The target was a DUF695 domain-containing protein from Planctomycetaceae.

Target sequence: MTEQPHEPEQEWLTATAMEDEYSVLFRLLPEIPQDISTADFPARVEIIWSYTSPNATGMPGPEDQQQMNQFEEQLVEIWLKTGLGHLTMLITGNQICEWQWYLRDAELALQVLNEALADAAPLPIEFHTEADPDWYAYSNFMEQVTA

Starting nanobody sequence, numbered sequentially along the chain: QVQLVETGGGLVQPGGSLRLSCTASGFMIIMFAMNWVRQAPGKGLEWLSGISAYDGDTYYADSVKGRFTISRDNAKNTLYLQMNSLQPDDTAVYFCAKAKRRGSGGGGSLEELGYWGQGTQVTVSS

Modelled complex:
């Protein structure tokens, strides 16, 4: 049986863990696509979305979930489908949703995002960027989760 | 419940070395900025070192840079502080601290720390 590590419609890995009393749900790229070089996407960008859970679960309510889904779809359109980046991790729980992307150029990609959001209401997001040309943050985390 | 337990403190002569450990439970340390802080007798809290979530970038206060090394073992859920070239003014209670939330920035801000251990005493004396 031959596995296709760079297949366009990959099955994402799902996992859970606990943060204090809250469940945290992971959706993870299961492996680095074989048709890319990590050095071509050296800018790791973490996008932090803050929400207020409507109950004790710590998970987003339906309206927040819809807004987050629409935001993610927009990122897919402007970053993934254009070849600017790859989503590696989506982590949701305890009032925070985190997307972790690897981008060719953080400044350009964030400029494209700002232009895409110019007509939208302000979103509760923060950005953190750093160089990670070996995708070490991704690989190290995957080792922890899949061990 | 979040718990942080520091061990490894003790009495050491000037110039000596110690390795502190901090075992965490209730969360995965790879997902948070983790820090070491100390309090010398009669003094306030002094941030010493931090390690960032995920990528593990390290940061140090000028007072310990070059002598102290922060590290973690994610599989053991344990944070370490290797302390070399210890001097009497390093005498303090040493605390392990976890950032309040995921997504907090790394290193250097005591206000972003939300959970603390009970501390371990380090005494440097001849």

All structures and binding outcomes here were predicted by computer, and none was measured.

With R102→V engineered into the binder's CDR3, the target was predicted to find it a far looser partner. The arginine had formed salt bridges with target E19 and E98 and hydrogen bonds to the backbone of target G93 and I96. Valine is short and uncharged, and this variant could not be placed reliably on the target, suggesting that R102 was an anchor. The starting design remained the running best.

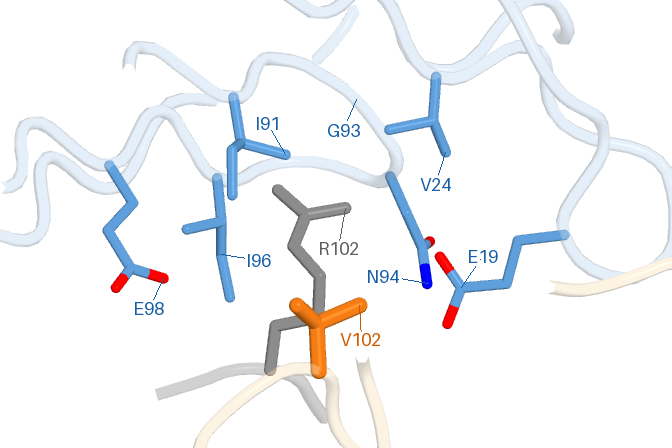
R102→V near target E19, G93, I96 and E98, with the old side chain gray, the new one orange and target residues blue. The close-ups each come from a single predicted structure, whose polar contacts are dashed; only those that persist from model to model count as bonds in the text.

Modeled next was D57→R in CDR2, and it appeared to enhance binding. The aspartate had sat close to the like charge of target E130, whereas arginine lay against that glutamate and formed a salt bridge. Binder D55 also lost its contact with target E130. Turning repulsion into attraction probably explained the gain, and this variant became the running best.

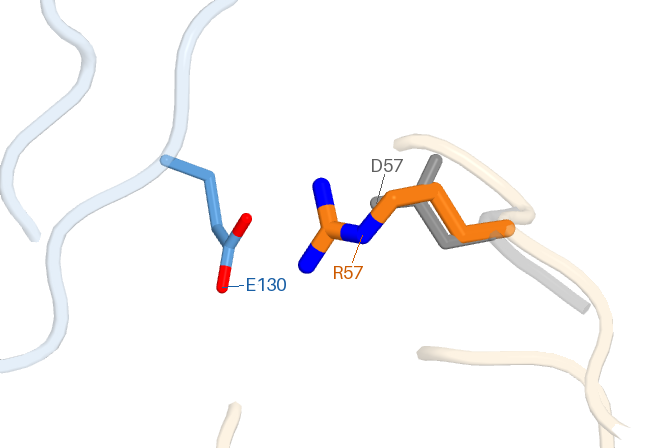
D57→R beside target E130.

Against the running best, G103→K in CDR3 was computed to be strongly negative for binding. The glycine had only grazed target E46 and E98, and lysine paired with neither, merely brushing target I48. Binder Y54 also lost its hydrogen bond to target E98. A long side chain here may have unsettled its neighbors, and the swap was dropped.

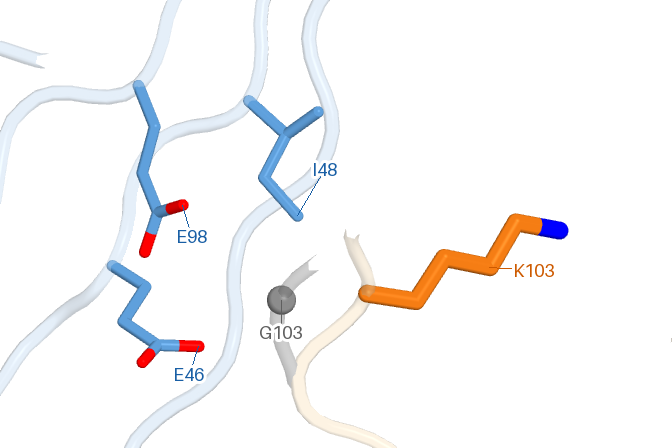
G103→K with target E46, I48 and E98.

Carrying G26→P in CDR1 and S104→D in CDR3, the binder was predicted to hold the target much more loosely. G26 had shared a backbone hydrogen bond with target D20, while proline, which has no backbone NH, only skimmed target M18. S104 had hydrogen-bonded to target E46 and rested on target H128, but aspartate, possibly repelled by that glutamate, found no lasting contact. Either swap could have been responsible, and neither was kept.

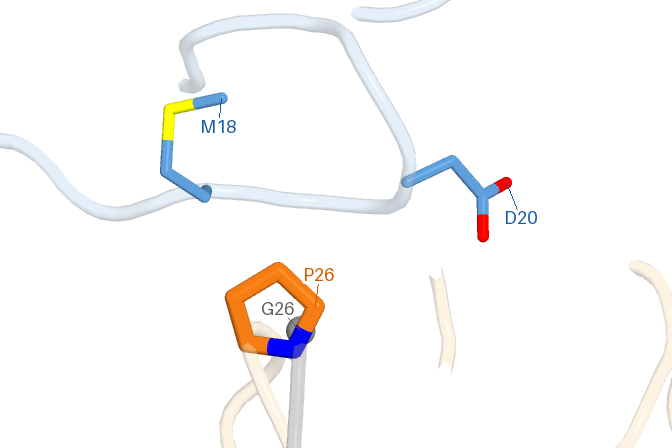
G26→P beside target M18 and D20.

When R102→G and S104→G were modeled together in CDR3, they appeared to impair binding. The salt bridges of R102 disappeared, as did the bonds from S104 to target E46. Binder R101 stepped in, reaching target E19 and the backbone of target G93 and I96. That partial rescue may explain why the loss was milder than with valine at 102, but the pair was still discarded.

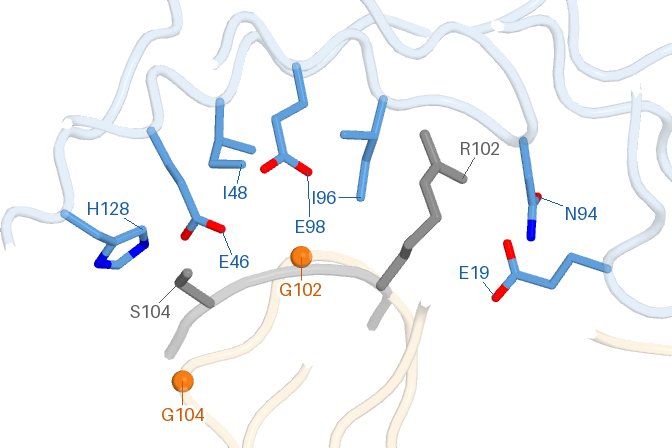
R102→G and S104→G among target E19, E46, I96, E98 and H128.

The computed outcome for R101→Q in CDR3 was about flat for binding. Glutamine gave up the salt bridge to target E126 but still leaned on target I96, so that bridge seemed dispensable. An exposed ion pair often earns little, because water already satisfies both charges. The running best kept R101.

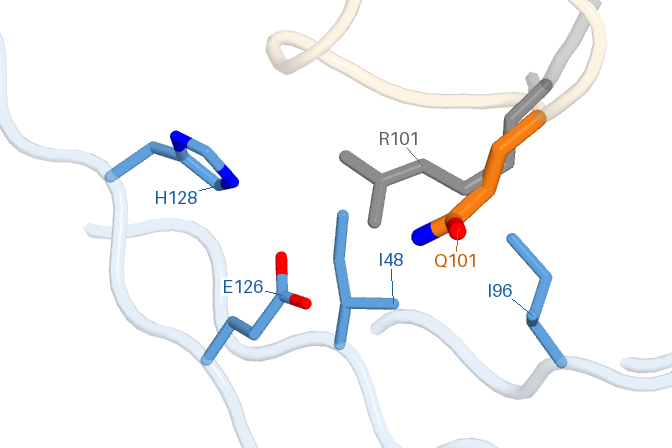
R101→Q with target I48, I96, E126 and H128.

With Y54→P in CDR2 and G103→Q in CDR3, the binder was expected to be a far weaker partner. Y54 had nestled against target I91, Q100, A137 and F141 and hydrogen-bonded to target E98. The variant had no dependable binding orientation, so its new contacts could not be read. Losing the ring, constraining the backbone or crowding position 103 could each have contributed, and both swaps were dropped.

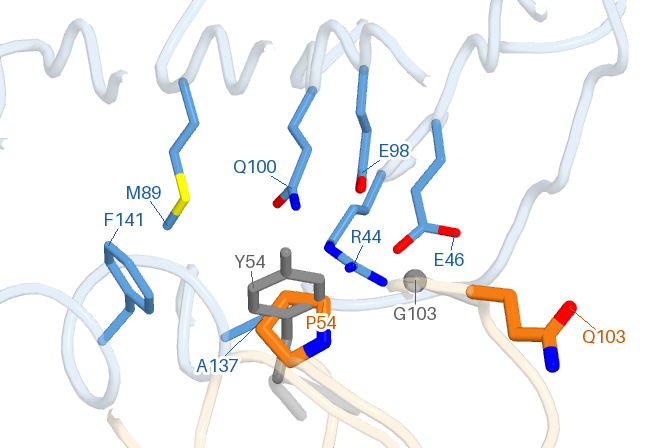
Y54→P and G103→Q near target E46, E98, Q100, A137 and F141.

A model of I30→A in CDR1 with Y54→F in CDR2 showed severely impaired predicted binding. I30 had covered N140, F141 and Q144 on a target helix, and alanine reached only F141. Phenylalanine retained much of the tyrosine's packing but lacked the hydroxyl that bonded to target E98. The binder's contacts with target D20 also fell away. The effects of the swaps could not be separated, and the running best stood.

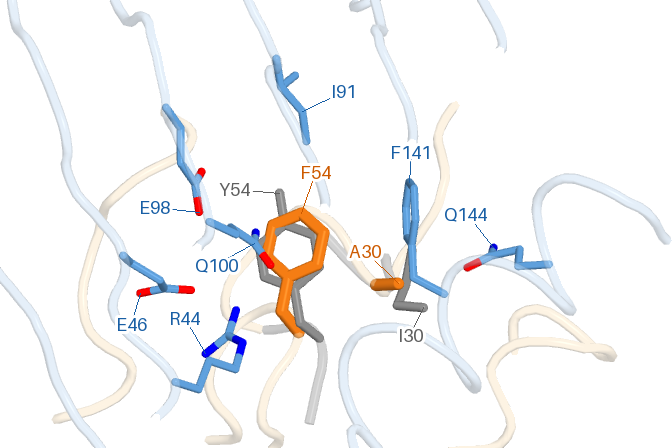
I30→A and Y54→F with target I91, E98, Q100, F141 and Q144.

Compared with the running best, D55→L in CDR2 was computed to be positive for binding. Aspartate had rested against target A137 alone, while leucine spread across target E130, D132, Y136 and A137. The likely benefit was broader packing, together with the removal of a negative charge from an acidic neighborhood. The swap joined D57→R in the running best.

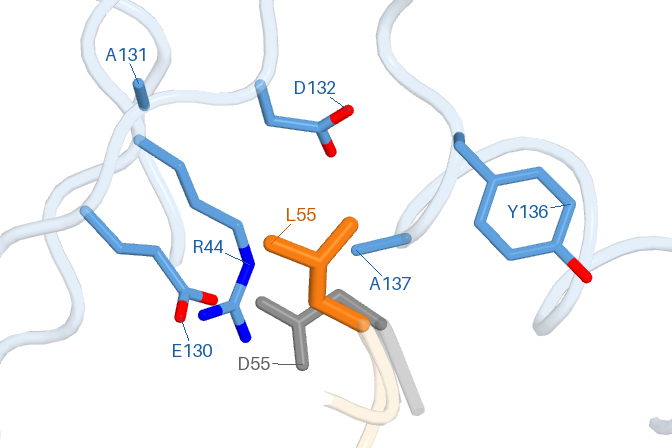
D55→L beside target E130, D132, Y136 and A137.

Engineering in I30→N in CDR1 and G103→V in CDR3 gave a far looser partner in the prediction. I30 had lain against target N140 and F141, and G103 had just reached target E46 and E98, but no trustworthy complex emerged for the variant. A polar amide may have suited the target's aromatic ring poorly, or branched valine may not have fitted at 103. Neither swap went forward.

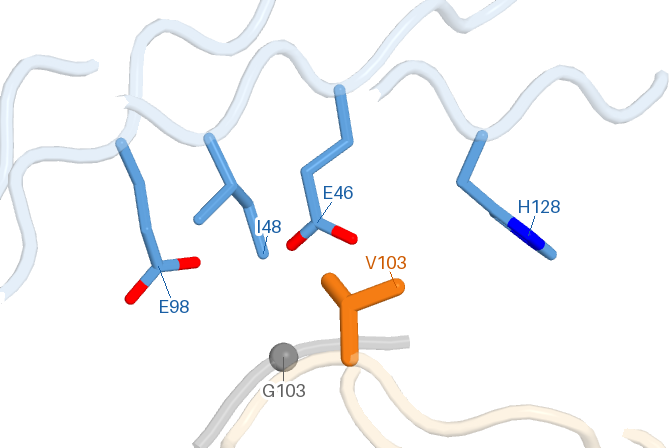
G103→V laid onto the earlier design's pose, with target E46, I48, E98 and H128.

Modeling F32→H in CDR1 appeared to leave binding essentially unaffected. Both rings sat against target E19, and histidine added a hydrogen bond to it. The new bond perhaps only repaid the cost of stripping water from the polar groups. F32 stayed in the running best.

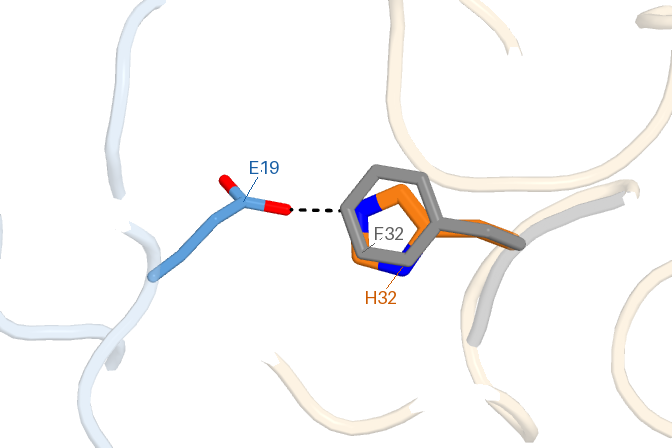
F32→H beside target E19.

For F32→P in CDR1 with S104→I in CDR3, computed binding was about level with the running best. Proline let go of target E19, and isoleucine lost the serine's contacts with target R44, E46 and H128. Even the bond from binder Y54 to target E98 vanished. New packing, of binder M28 on target F141 and binder R102 on target E19, may have compensated. The pair was not adopted, but it suggested that neither F32 nor S104 was essential.

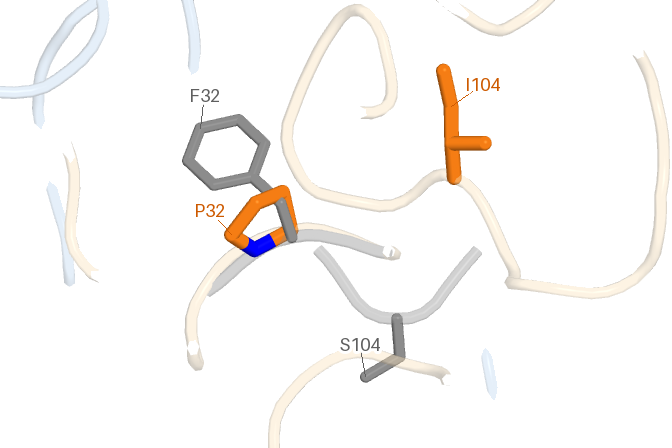
F32→P and S104→I, with the old binder laid onto the new pose.

Given R57→K in CDR2 and S104→R in CDR3, the binder was predicted to grip the target more loosely. Lysine preserved the salt bridge to target E130 but lost a hydrogen bond to the backbone of target A131. Arginine at 104 traded hydrogen bonds with target R44 and E46 for a salt bridge with target E126. The added ion pair apparently did not cover the losses, and the variant was set aside.

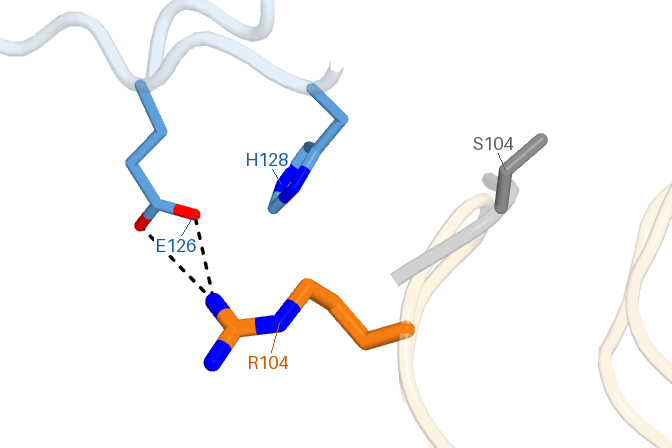
S104→R near target E126 and H128, with the old binder laid onto the new pose.

Modeled together, R101→L and S104→G in CDR3 appeared to impair binding greatly. Leucine lost the bridge to target E126 and hardly reached target I96, glycine retained only a backbone hydrogen bond to target E46, and the binder shifted on the target. Since glutamine had been tolerated at 101, reduced packing or a floppier loop seemed likelier causes than lost charge alone. Both swaps were dropped.

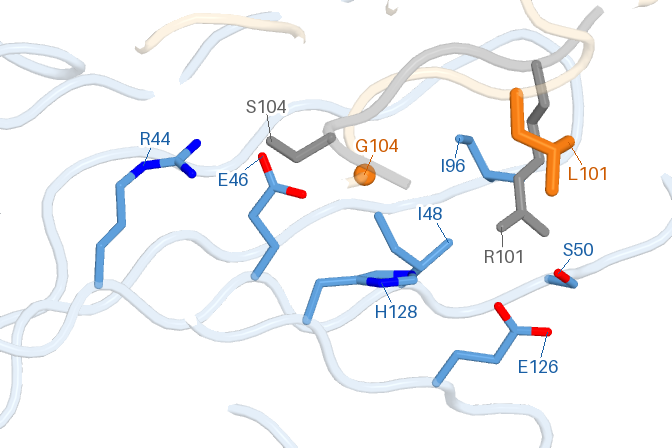
R101→L and S104→G among target R44, E46, I96, E126 and H128.

Set against the running best, I30→L in CDR1 was computed to be roughly flat for binding. Isoleucine had rested on target N140 and F141, while leucine rested on target F141 and Q144. Keeping a hydrophobic side chain of the same size on that aromatic ring probably made the two interchangeable. The running best retained I30.

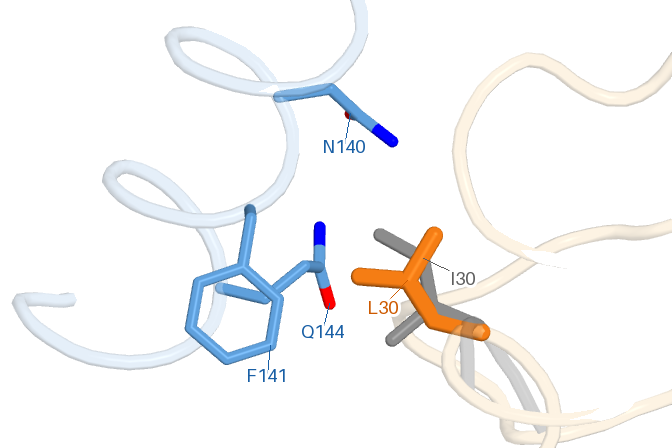
I30→L beside target N140, F141 and Q144.

With G103→K engineered into CDR3 again, now in the running best containing L55, the target was predicted to find the binder a looser partner. Lysine lost the glycine's light touch on target E46 and E98 and made no stable contact of its own. Hydrogen bonds from binder Y54, R102 and S104 to target E98, I91 and R44, respectively, also disappeared. This again pointed to disturbed neighbors, and glycine stayed.

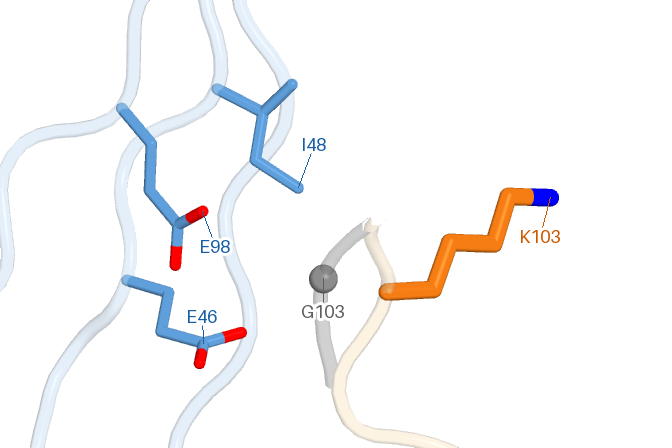
G103→K near target E46, I48 and E98.

When F27→I in CDR1 was modeled with G108→L in CDR3, the pair appeared to enhance binding. Phenylalanine had only brushed target M18, whereas isoleucine settled against target E19, although binder M31 lost its contact with target I91. Position 108 had no lasting target contact before or after. The new packing at 27 may have helped, or leucine may have steadied CDR3 indirectly, but neither swap was tested alone. Both entered the running best.

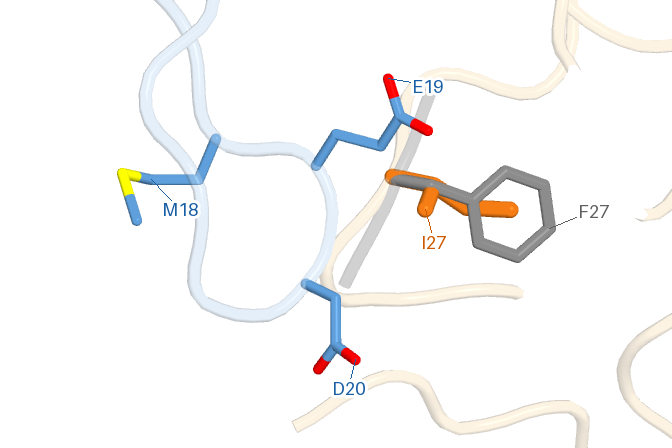
F27→I beside target M18, E19 and D20.

The best design overall carried F27→I, D55→L, D57→R and G108→L. It was predicted to bind far better than the starting nanobody, and its interface was modeled with confidence.

Final nanobody sequence: QVQLVETGGGLVQPGGSLRLSCTASGIMIIMFAMNWVRQAPGKGLEWLSGISAYLGRTYYADSVKGRFTISRDNAKNTLYLQMNSLQPDDTAVYFCAKAKRRGSGGGLSLEELGYWGQGTQVTVSS

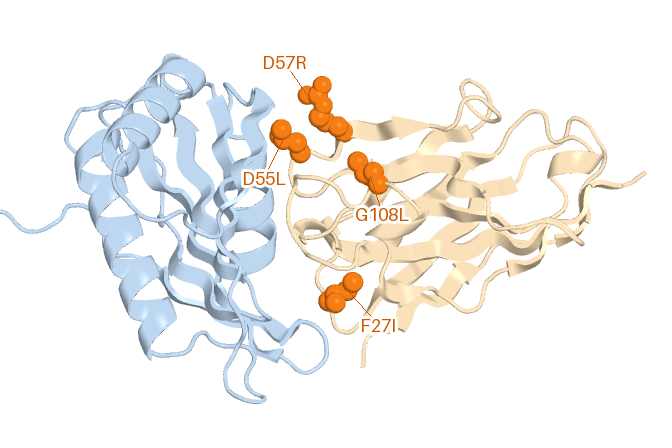
The final complex, with the target pale blue, the binder pale orange and the side chains that differ from the start as orange spheres.

For this target, the predictions favored an arginine at binder position 102, bridging target E19 and E98 and bonding to the nearby backbone, followed by a glycine at 103. In CDR2 they favored clearing negative charge from around target E130 and D132, with hydrophobic leucine at 55 and arginine at 57, although R57 was not among the steady contacts of the final model. Target F141 was best served by a sizable aliphatic side chain at binder position 30, alongside binder M31 and Y54. Keeping that tyrosine, and binder G26 with its backbone bond to target D20, looked prudent, but the evidence came only from paired swaps, as it did for I27 and L108.

Binder positions 32, 101 and 104 allowed some substitutions without a predicted gain, though most variants that altered S104 fared worse. The models argued most clearly against removing R102, putting bulk at 103 and leaving acidic side chains at 55 and 57.